An arginine projects from a strand of the target, a peptidase propeptide and YPEB domain-containing protein, placing a positive charge among valine, leucine and isoleucine side chains. The binder that faces it is a nanobody of 123 residues. All structures and binding changes described here are computational predictions, not experimental observations.

Target sequence: MNMFPILALTAIGFVQPVAEPSMPKVEACLTAHEKREAIEERRAVQPLVALKAAGAGEKIRADLCKTEGGLVYLITTLGPNGHVSRVIVDAMSGQRMGAR

Starting nanobody: QVQLQESGGGLVQPGGSLRLSCAASGFTFSSYDVGWVRQAPGEGREWVSAIFASDGKTYYADSVKGRFTIARDNVKNTLYLLMDSLKSDDTAVYYCARLRSSDSDDPDDRSYWGQGTQVTVSS

The predicted pose of the binder on its target:
């Protein structure tokens, strides 16, 4: 009678590395009228809150834009030596989500 | 591939006017925010003006507001800067710039600028 050893595999709970969520893809941006309505309806914080959250640099434009995860502010900032950043701020919380 | 070629600079007296042009090629001009930066001797580059692709709205630095006008022609792929009431402080090399894309999925997400054109305002 052939006896096969049963190999007991002790599985240590493995957590696979979770892919870091990418910054949200910015889709269509609201018109000035739609932006005002969104702010009045409290679907977005006041623009000044988002501008402060964006940090340093001269803010030359703040758009309110759609993403799959909701509204964000897309803020264009100018830095020294011709540098340009696009800063994303969550419209509901007013918290900075990232920049590129 | 992306090319920006400035022209129209020169020597002008205070109070004079110039029109700068920037011929753009190698990208879909109408899809990008574009603008002008300048660099005076011994200084860093500073932003002068921008015009946004999505709605044609404009930005001007406080130092040039009311004197300079930015315009784009998406048919000719050309950006302009009309400079009036020039001052000695406007003396600089002026660069045409393509701003980095607002679309995070754009595989060419970089800012570009040209070789520059010299503007000299001298009394």
């Amino acid at each position: 009678m052939n006896m096969f050893p049963i190999l007991a595999l002790t599985a240590i709970g493995f957590v696979q590395p979770v892919a870091e969520p990418s910054m949200p893809k910015v889709e269509a941006c609201l018109t000035a009228h739609e932006k005002r309505e969104a702010i009045e309806e409290r679907r977005a914080v006041q623009p000044l809150v988002a501008l402060k959250a964006a940090g340093a640099g001269e803010k030359i434009r703040a758009d309110l834009c759609k993403t799959e995860g909701g509204l964000v502010y897309l803020i264009t900032t100018l830095g020294p030596n011709g540098h340009v950043s696009r800063v994303i701020v969550d419209a509901m919380s007013g918290q900075r989500m990232g920049a590129r | 591939q992306v090319q920006l070629q400035e022209s129209g600079g020169g020597l002008v007296q205070p109070g004079g006017s110039l029109r700068l042009s920037c011929a753009a090629s190698g990208f879909t001009f109408s899809s990008y925010d574009v603008g002008w930066v300048r660099q005076a001797p011994g200084e860093g580059r500073e932003w002068v003006s921008a015009i946004f692709a999505s709605d044609g709205k404009t930005y001007y630095a406080d130092s040039v507001k009311g004197r300079f006008t930015i315009a784009r022609d998406n048919v000719k792929n050309t950006l302009y800067l009309l400079m009036d009431s020039l001052k000695s402080d406007d003396t600089a090399v002026y660069y045409c710039a393509r701003l980095r894309s607002s679309d995070s999925d754009d595989p060419d997400d970089r800012s570009y600028w040209g070789q520059g054109t010299q503007v000299t305002v001298s009394s």

Numbering runs sequentially along each chain, without an antibody scheme, and both chains have an Arg100. The arginine in question, target Arg86, forms a salt bridge with Asp33 of CDR1. From CDR2, Phe52, Ser54, Asp55 and Tyr59 cover target Glu58, Ile60 and Arg61. Framework Arg45 and Trp47 meet the target between Leu78 and Val84, while CDR3 reaches target Lys25, Val84, Arg86 and Arg100. Each mutant is made from the best design so far, called the parent.

## Mutant 1: position 29

The F29I variant is predicted to be a worse binder than the parent. Neither phenylalanine nor isoleucine at this CDR1 position keeps a lasting contact with the target. Binder Arg100 gains a hydrogen bond to the backbone of target Arg100, so the contacts do not explain the decline.

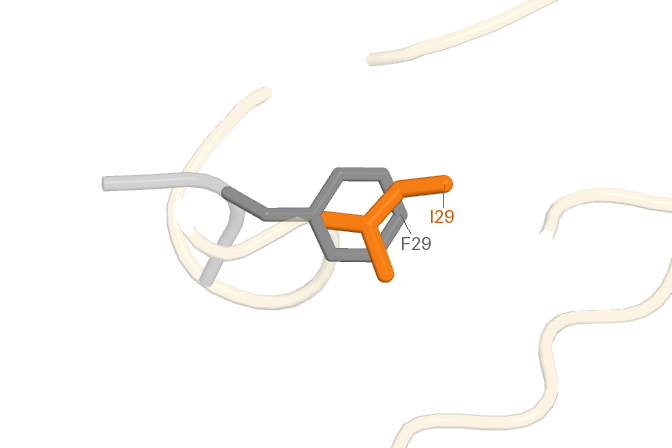
F29I, with the old side chain gray and the new one orange; target residues, blue in the close-ups, are too distant to appear here. In every panel, a dashed line is a polar contact in that particular model; the text counts only contacts that most of the models share.

## Mutant 2: position 111

Computed binding strength for S111N seems level with the parent, which is retained. Ser111 of CDR3 only grazes target Val84, and the longer asparagine brushes Gly82 and His83 as well. Binder Trp47 and Arg100 gain hydrogen bonds to the target backbone, without evident benefit.

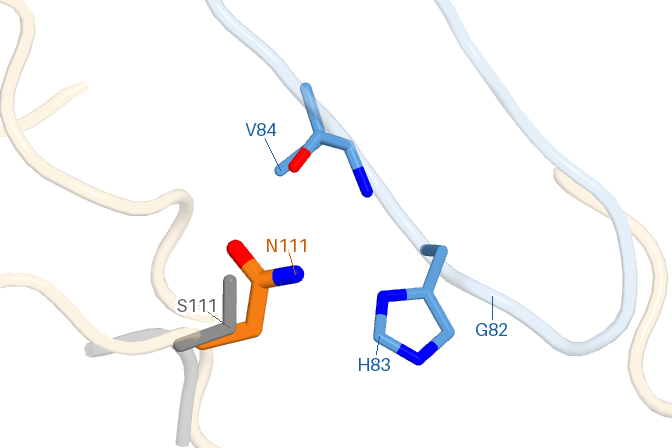
S111N beside target Gly82, His83 and Val84.

## Mutant 3: two basic residues

Under K57H/R100D, the modelled affinity moves downward. Position 57 in CDR2 is peripheral with either side chain. In CDR3, Arg100 had rested against target Val84 and Arg100 and made a backbone hydrogen bond with Arg86, whereas aspartate only skims Val84 and Arg86. Binder Tyr59 also loses its hydrogen bond to target Glu58, and binder Asp109 its salt bridge to target Arg100. A complementary charge apparently cannot make up for a loop that sits less closely.

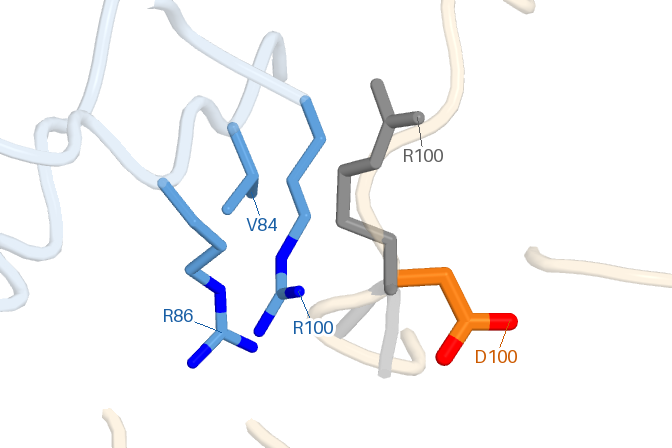
R100D with target Val84, Arg86 and Arg100.

## Mutant 4: larger residues in CDR3

L99Y/S101Q/D109E leaves the nanobody a far weaker binder in the prediction. In the parent, Leu99 lies against target Val84, while Ser101 and Asp109 hold target Arg100 through a backbone hydrogen bond and a salt bridge. The mutant cannot be placed reliably, so its contacts are unknown. Crowding is plausible, since all three side chains grow.

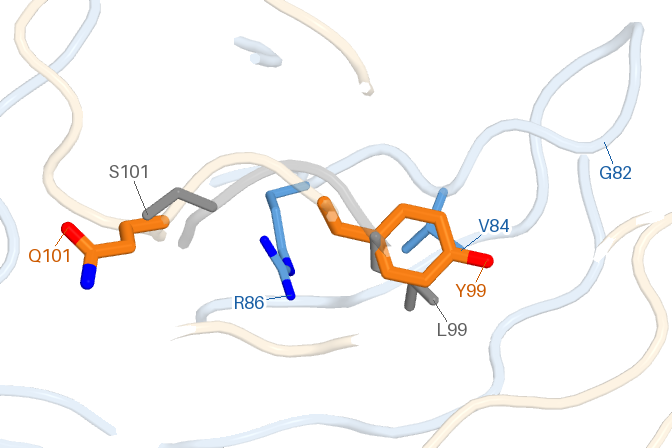
L99Y and S101Q near target Gly82, Val84 and Arg86.

## Mutant 5: positions 100, 101 and 109

R100F/S101Q/D109E makes predicted binding weaker. Phenylalanine lies along target Val84, Ser85 and Arg86 but lacks the backbone hydrogen bond to Arg86. Binder residues 101 and 102 lose their backbone hydrogen bonds to target Arg100, and Glu109, despite its conserved charge, drops the salt bridge. Binder Leu99 also leaves target Val84. The new aromatic contact seems a poor exchange for this network.

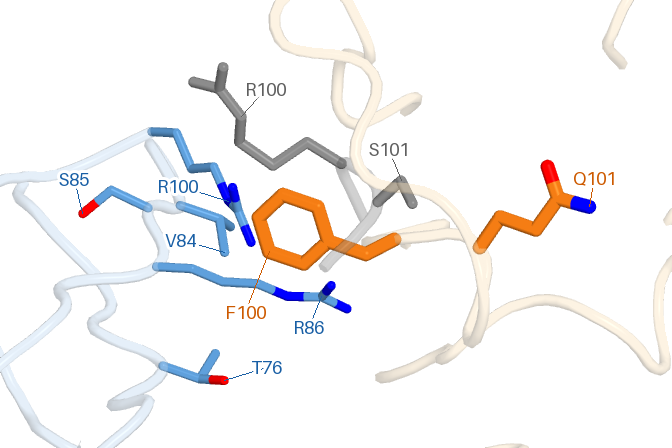
R100F and S101Q with target Thr76, Val84, Ser85, Arg86 and Arg100.

## Mutant 6: two aspartates and a glycine

The affinity computed for S54D/R100G/S101D trails that of the parent by a wide margin. In CDR2, Asp54 turns a hydrogen bond with target Arg61 into a salt bridge, but also approaches the like charge of target Asp63. In CDR3, Gly100 gives up packing and the backbone bond to target Arg86, and Asp101 meets target Arg100 without a salt bridge. Binder Leu99, Ser102 and Asp105 lose contacts too, suggesting that the whole loop is disturbed.

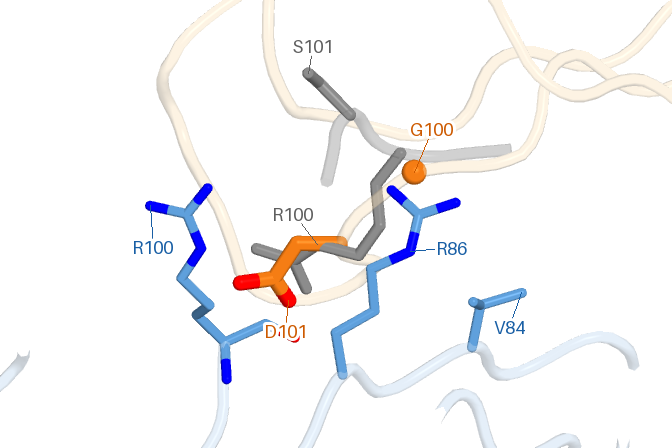
R100G and S101D near target Val84, Arg86 and Arg100, with the parent laid onto the mutant's pose.

## Mutant 7: two arginines and a tyrosine

In the model, S54R/K57R/S102Y looks like a better binder than the parent, and it becomes the new parent. Ser102 of CDR3 had packed only against target Arg86. Tyrosine keeps the backbone bond to target Arg100 and settles among Met23, Val26, Leu74, Arg86, Ile88 and Arg100, adding a hydrogen bond to the backbone of Pro24. Such a pocket suits a broad ring with a polar tip. Binder Trp47 and Asp103 also gain hydrogen bonds to the target backbone.

In CDR2, Arg54 pairs with target Asp63, but both new arginines lie near the like charge of target Arg61. The contacts point to the tyrosine, although this mutant does not isolate it.

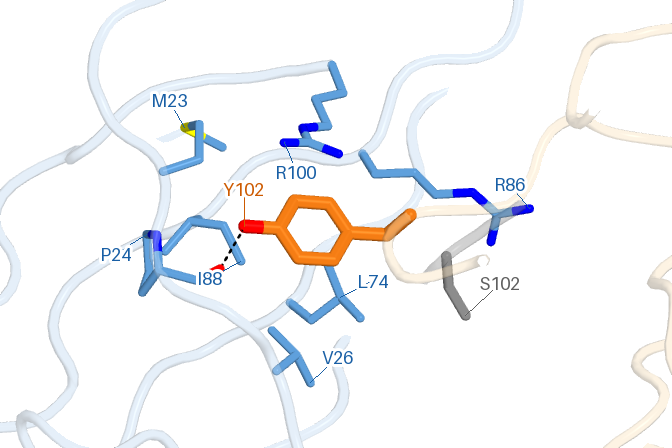
S102Y among target Met23, Pro24, Val26, Leu74, Arg86, Ile88 and Arg100.

## Mutant 8: one substitution in each CDR

Predicted binding strength for D33S/R54A/Y102D is far lower than for the parent. Serine and alanine remove the charges that paired with target Arg86 and Asp63, and aspartate offers a short, charged group to the largely nonpolar tyrosine pocket. No dependable complex emerges, and the loss cannot be divided among the three.

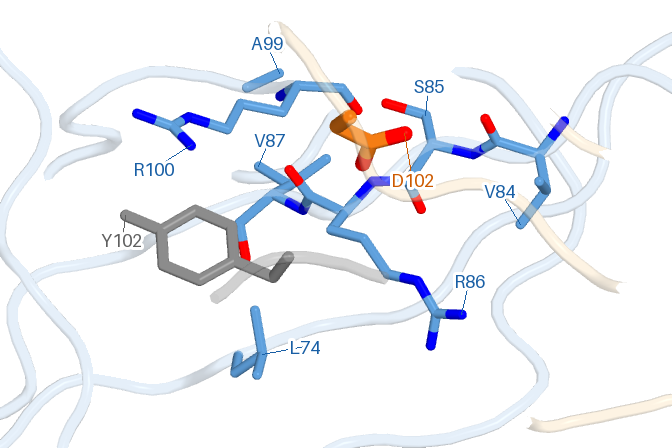
Y102D laid onto the parent's pose, near target Leu74, Val84, Arg86 and Arg100.

## Mutant 9: either side of the tyrosine

With S101W/D103I, the expected affinity falls. Tryptophan, for all its surface, touches target Arg86 as lightly as serine did. Isoleucine still rests on target Val26 but cannot reproduce the aspartate's hydrogen bond to that residue's backbone. Farther away, binder Arg45, Arg100 and Trp113 lose contacts with target Asn81, Val84 and Gly82, respectively, which may reflect a shift in how the nanobody sits.

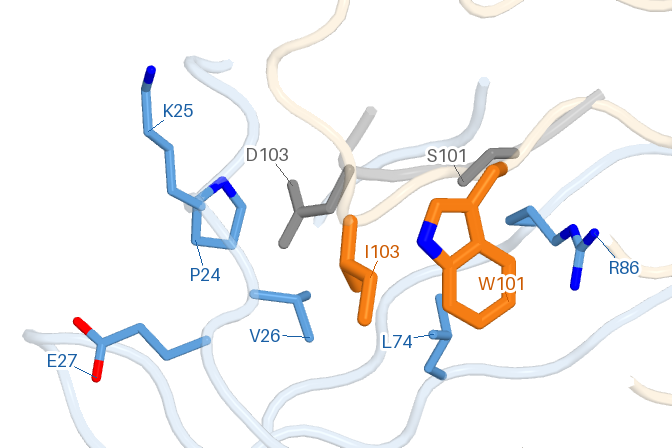
D103I and S101W with target Pro24, Lys25, Val26, Glu27, Leu74 and Arg86.

## Mutant 10: serine at position 54

R54S yields a stronger predicted binder and is carried forward. The reversion gives up the salt bridge to target Asp63 and restores the hydrogen bond to target Arg61. Removing a positive charge from beside Arg61 probably helps to outweigh the lost ion pair. The gain in mutant 7 therefore appears to belong to K57R/S102Y, the substitutions that remain.

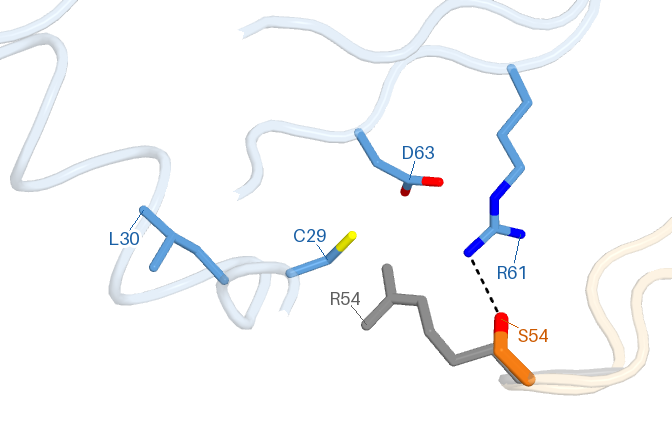
R54S beside target Cys29, Leu30, Arg61 and Asp63.

## Mutant 11: positions 29 and 54

F29I/S54R weakens modelled binding. Arg54 regains the salt bridge to target Asp63 and touches Cys29, but again brings its charge close to target Arg61. Binder Ile29 stays away from the target, while framework Arg45 and Trp47 rearrange their contacts. The result agrees with the preference for serine at 54, although F29I may contribute.

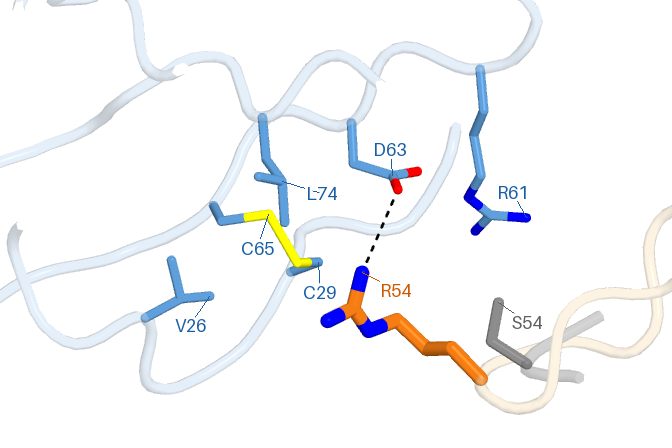
S54R with target Val26, Cys29, Arg61, Asp63, Cys65 and Leu74.

## Mutant 12: positions 99, 102 and 111

The predicted affinity of L99F/Y102I/S111T falls far short of the parent's. Ile102 retains target Leu74 and Arg86 but no longer packs against Met23, Pro24, Val26, Ile88 or Arg100, and the hydrogen bond to Pro24 disappears. Binder Phe99 extends from target Val84 to Thr76 and Arg86, and binder Thr111 remains marginal. The underfilled pocket is the likeliest cause, which would mean that position 102 needs reach as well as hydrophobicity.

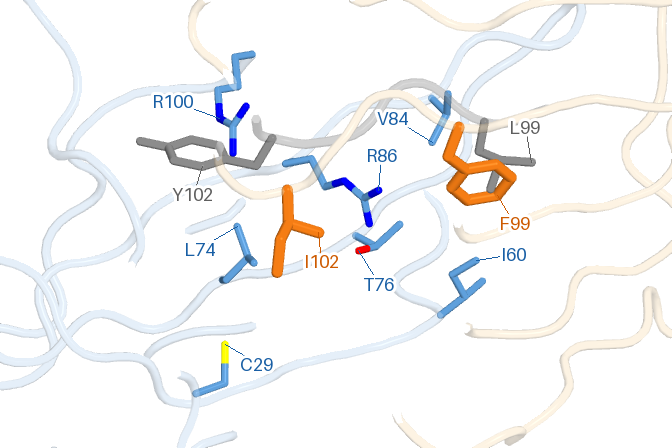
Y102I and L99F with target residues including Leu74, Thr76, Val84, Arg86 and Arg100.

## Mutant 13: position 105

The D105Q variant is computed to bind neither better nor worse than the parent, and it is not adopted. Asp105 of CDR3 forms a salt bridge with Lys25 on a target loop, whereas glutamine finds no stable partner. Exposed ion pairs often contribute little because water competes for both charges, and that may be the case here.

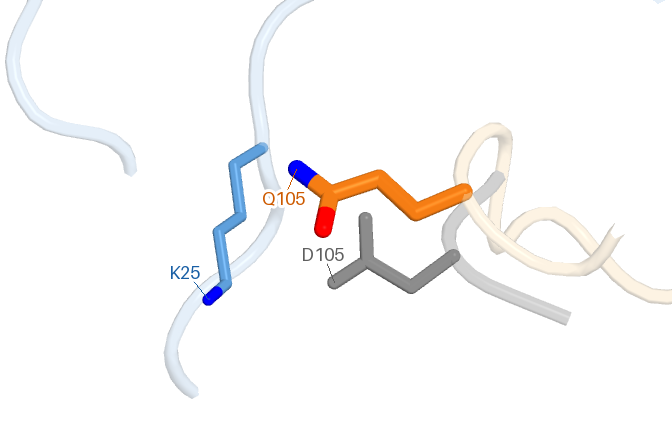
D105Q beside target Lys25.

## Mutant 14: positions 33, 59 and 100

Binding strength for D33I/Y59F/R100S seems much lower than for the parent in the model, which finds no trustworthy arrangement of the complex. Isoleucine cannot pair with target Arg86, and phenylalanine lacks the hydroxyl that bonded to target Glu58. Serine shortens a side chain that lay against target Arg100. Leaving Arg86 without its counter-charge is a plausible cost, though the effects are not separated.

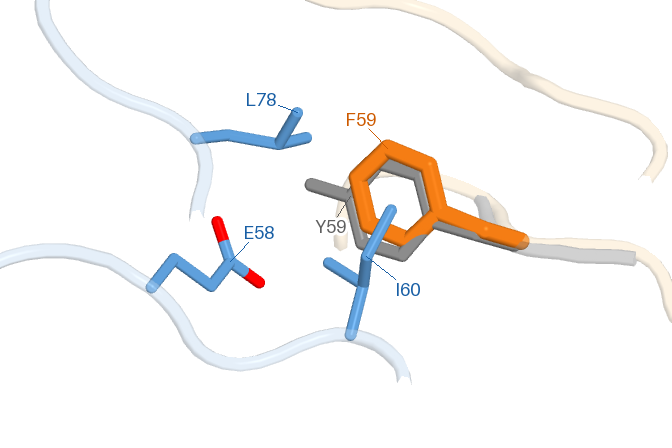
Y59F laid onto the parent's pose, with target Glu58, Ile60 and Leu78.

## Mutant 15: positions 29 and 99

Under F29I/L99M, the predicted affinity moves upward, and both substitutions pass into the parent. Methionine packs against target Val84 as leucine did, and binder Ile29 still has no steady contact. The differences lie in the framework: Arg45 moves its backbone-to-backbone bond from target Asn81 to Gly82, while Trp47 switches its hydrogen bond from target His83 to Gly82 and gains packing on Val84. Binder Arg57 also draws away from target Arg61.

The flexible methionine may let the surfaces settle together, but neither substitution is tested alone in this parent. Similar framework shifts accompany the losses in mutants 11 and 12, so they do not by themselves explain the gain.

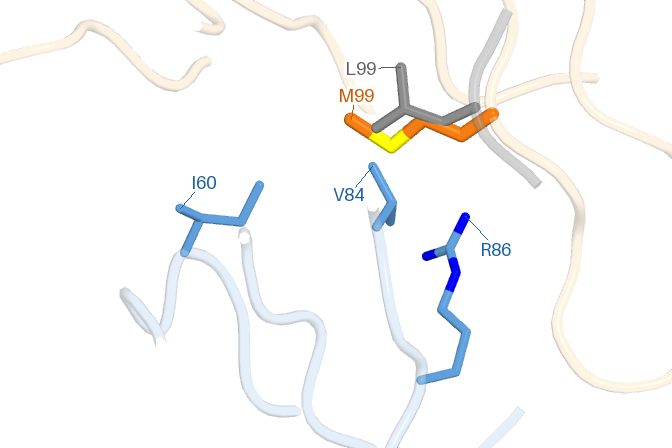
L99M with target Ile60, Val84 and Arg86.

## Mutant 16: two tyrosines

D33Y/F52Y is expected to leave the nanobody a much weaker binder. Tyr33 puts a bulky neutral ring in place of the carboxylate that paired with target Arg86. Tyr52 adds a hydroxyl to a ring that lay against target Ile60 and Arg61. As with both earlier mutants lacking Asp33, no reliable pose results, which implicates the salt bridge without isolating it.

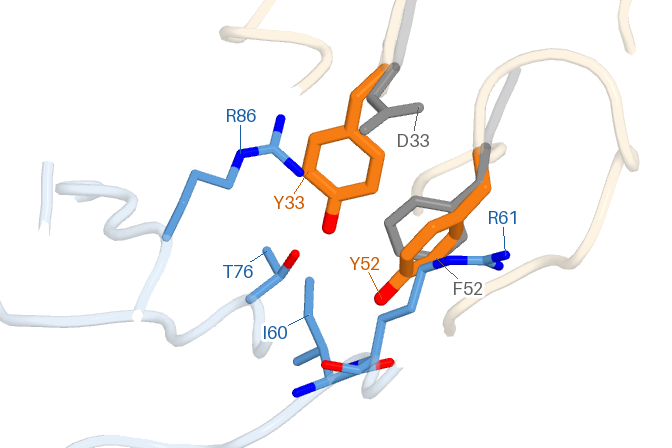
D33Y and F52Y laid onto the parent's pose, with target Ile60, Arg61, Thr76 and Arg86.

## Mutant 17: threonine at position 54

S54T makes no appreciable difference to predicted binding, and serine stays. Threonine keeps a hydroxyl but only brushes target Arg61, without the hydrogen bond. That bond thus seems dispensable, and the advantage of serine over arginine more likely comes from its small size and lack of charge.

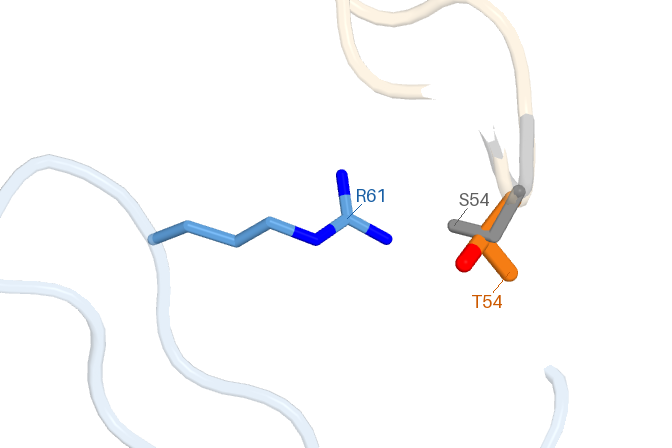
S54T beside target Arg61.

## Mutant 18: serine at position 100

The computed affinity of R100S about equals that of the parent, which is kept. Serine loses the packing against target Arg100 but also escapes its like charge, and binder Asp103 gains a salt bridge with target Lys25. The backbone hydrogen bond to target Arg86 survives, as it did not in the aspartate, phenylalanine and glycine mutants. The backbone may therefore matter more than the side chain here, and the loss in mutant 14 probably stems from D33I/Y59F.

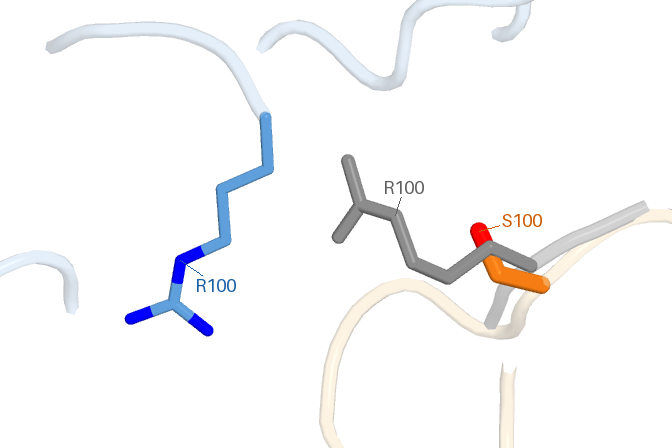
R100S in the binder, facing target Arg100.

## The resulting design

The best design is mutant 15, which carries F29I/K57R/L99M/S102Y and is predicted to bind far better than the starting nanobody, with a confidently modelled interface.

Final sequence: QVQLQESGGGLVQPGGSLRLSCAASGFTISSYDVGWVRQAPGEGREWVSAIFASDGRTYYADSVKGRFTIARDNVKNTLYLLMDSLKSDDTAVYYCARMRSYDSDDPDDRSYWGQGTQVTVSS

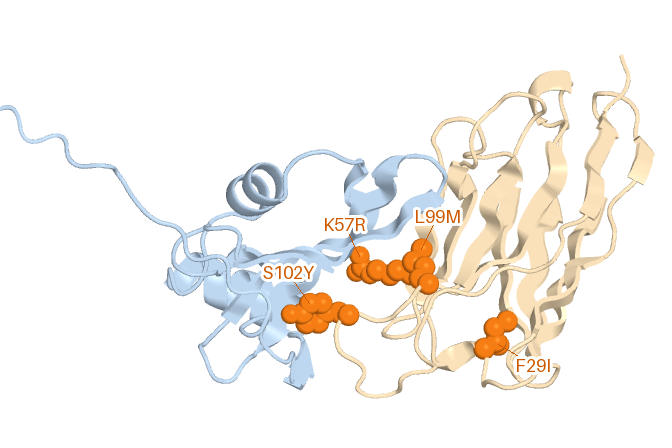
The final complex, with the target pale blue, the binder pale orange and the side chains that differ from the start as orange spheres.

## What the target asks of a binder

The predictions favor a binder that meets target Arg86 with both a charge and a ring. Asp33 supplies the salt bridge, while Tyr102 lies against the arginine, fills the adjoining nonpolar pocket and bonds to the backbone of target Pro24. Every mutant that removes either fares far worse, though always alongside other substitutions.

Around this core, the favored designs have an aliphatic residue at 99 against target Val84, methionine in the best case, and a residue at 100 that preserves the backbone bond to target Arg86. They keep Asp103 at the backbone of target Val26, and Phe52, Asp55 and Tyr59 over target Glu58, Ile60 and Arg61. Framework Arg45 and Trp47 hold the region around target Gly82, although neither is varied. Position 54 is best small and neutral, while 105 and 111 tolerate the single polar substitutions tried.

The predictions discourage arginine at 54, shorter side chains in place of Tyr102, and combinations that put aromatic bulk at 99 to 101. They also give little reason to pursue peripheral salt bridges, which can come or go without improving modelled binding.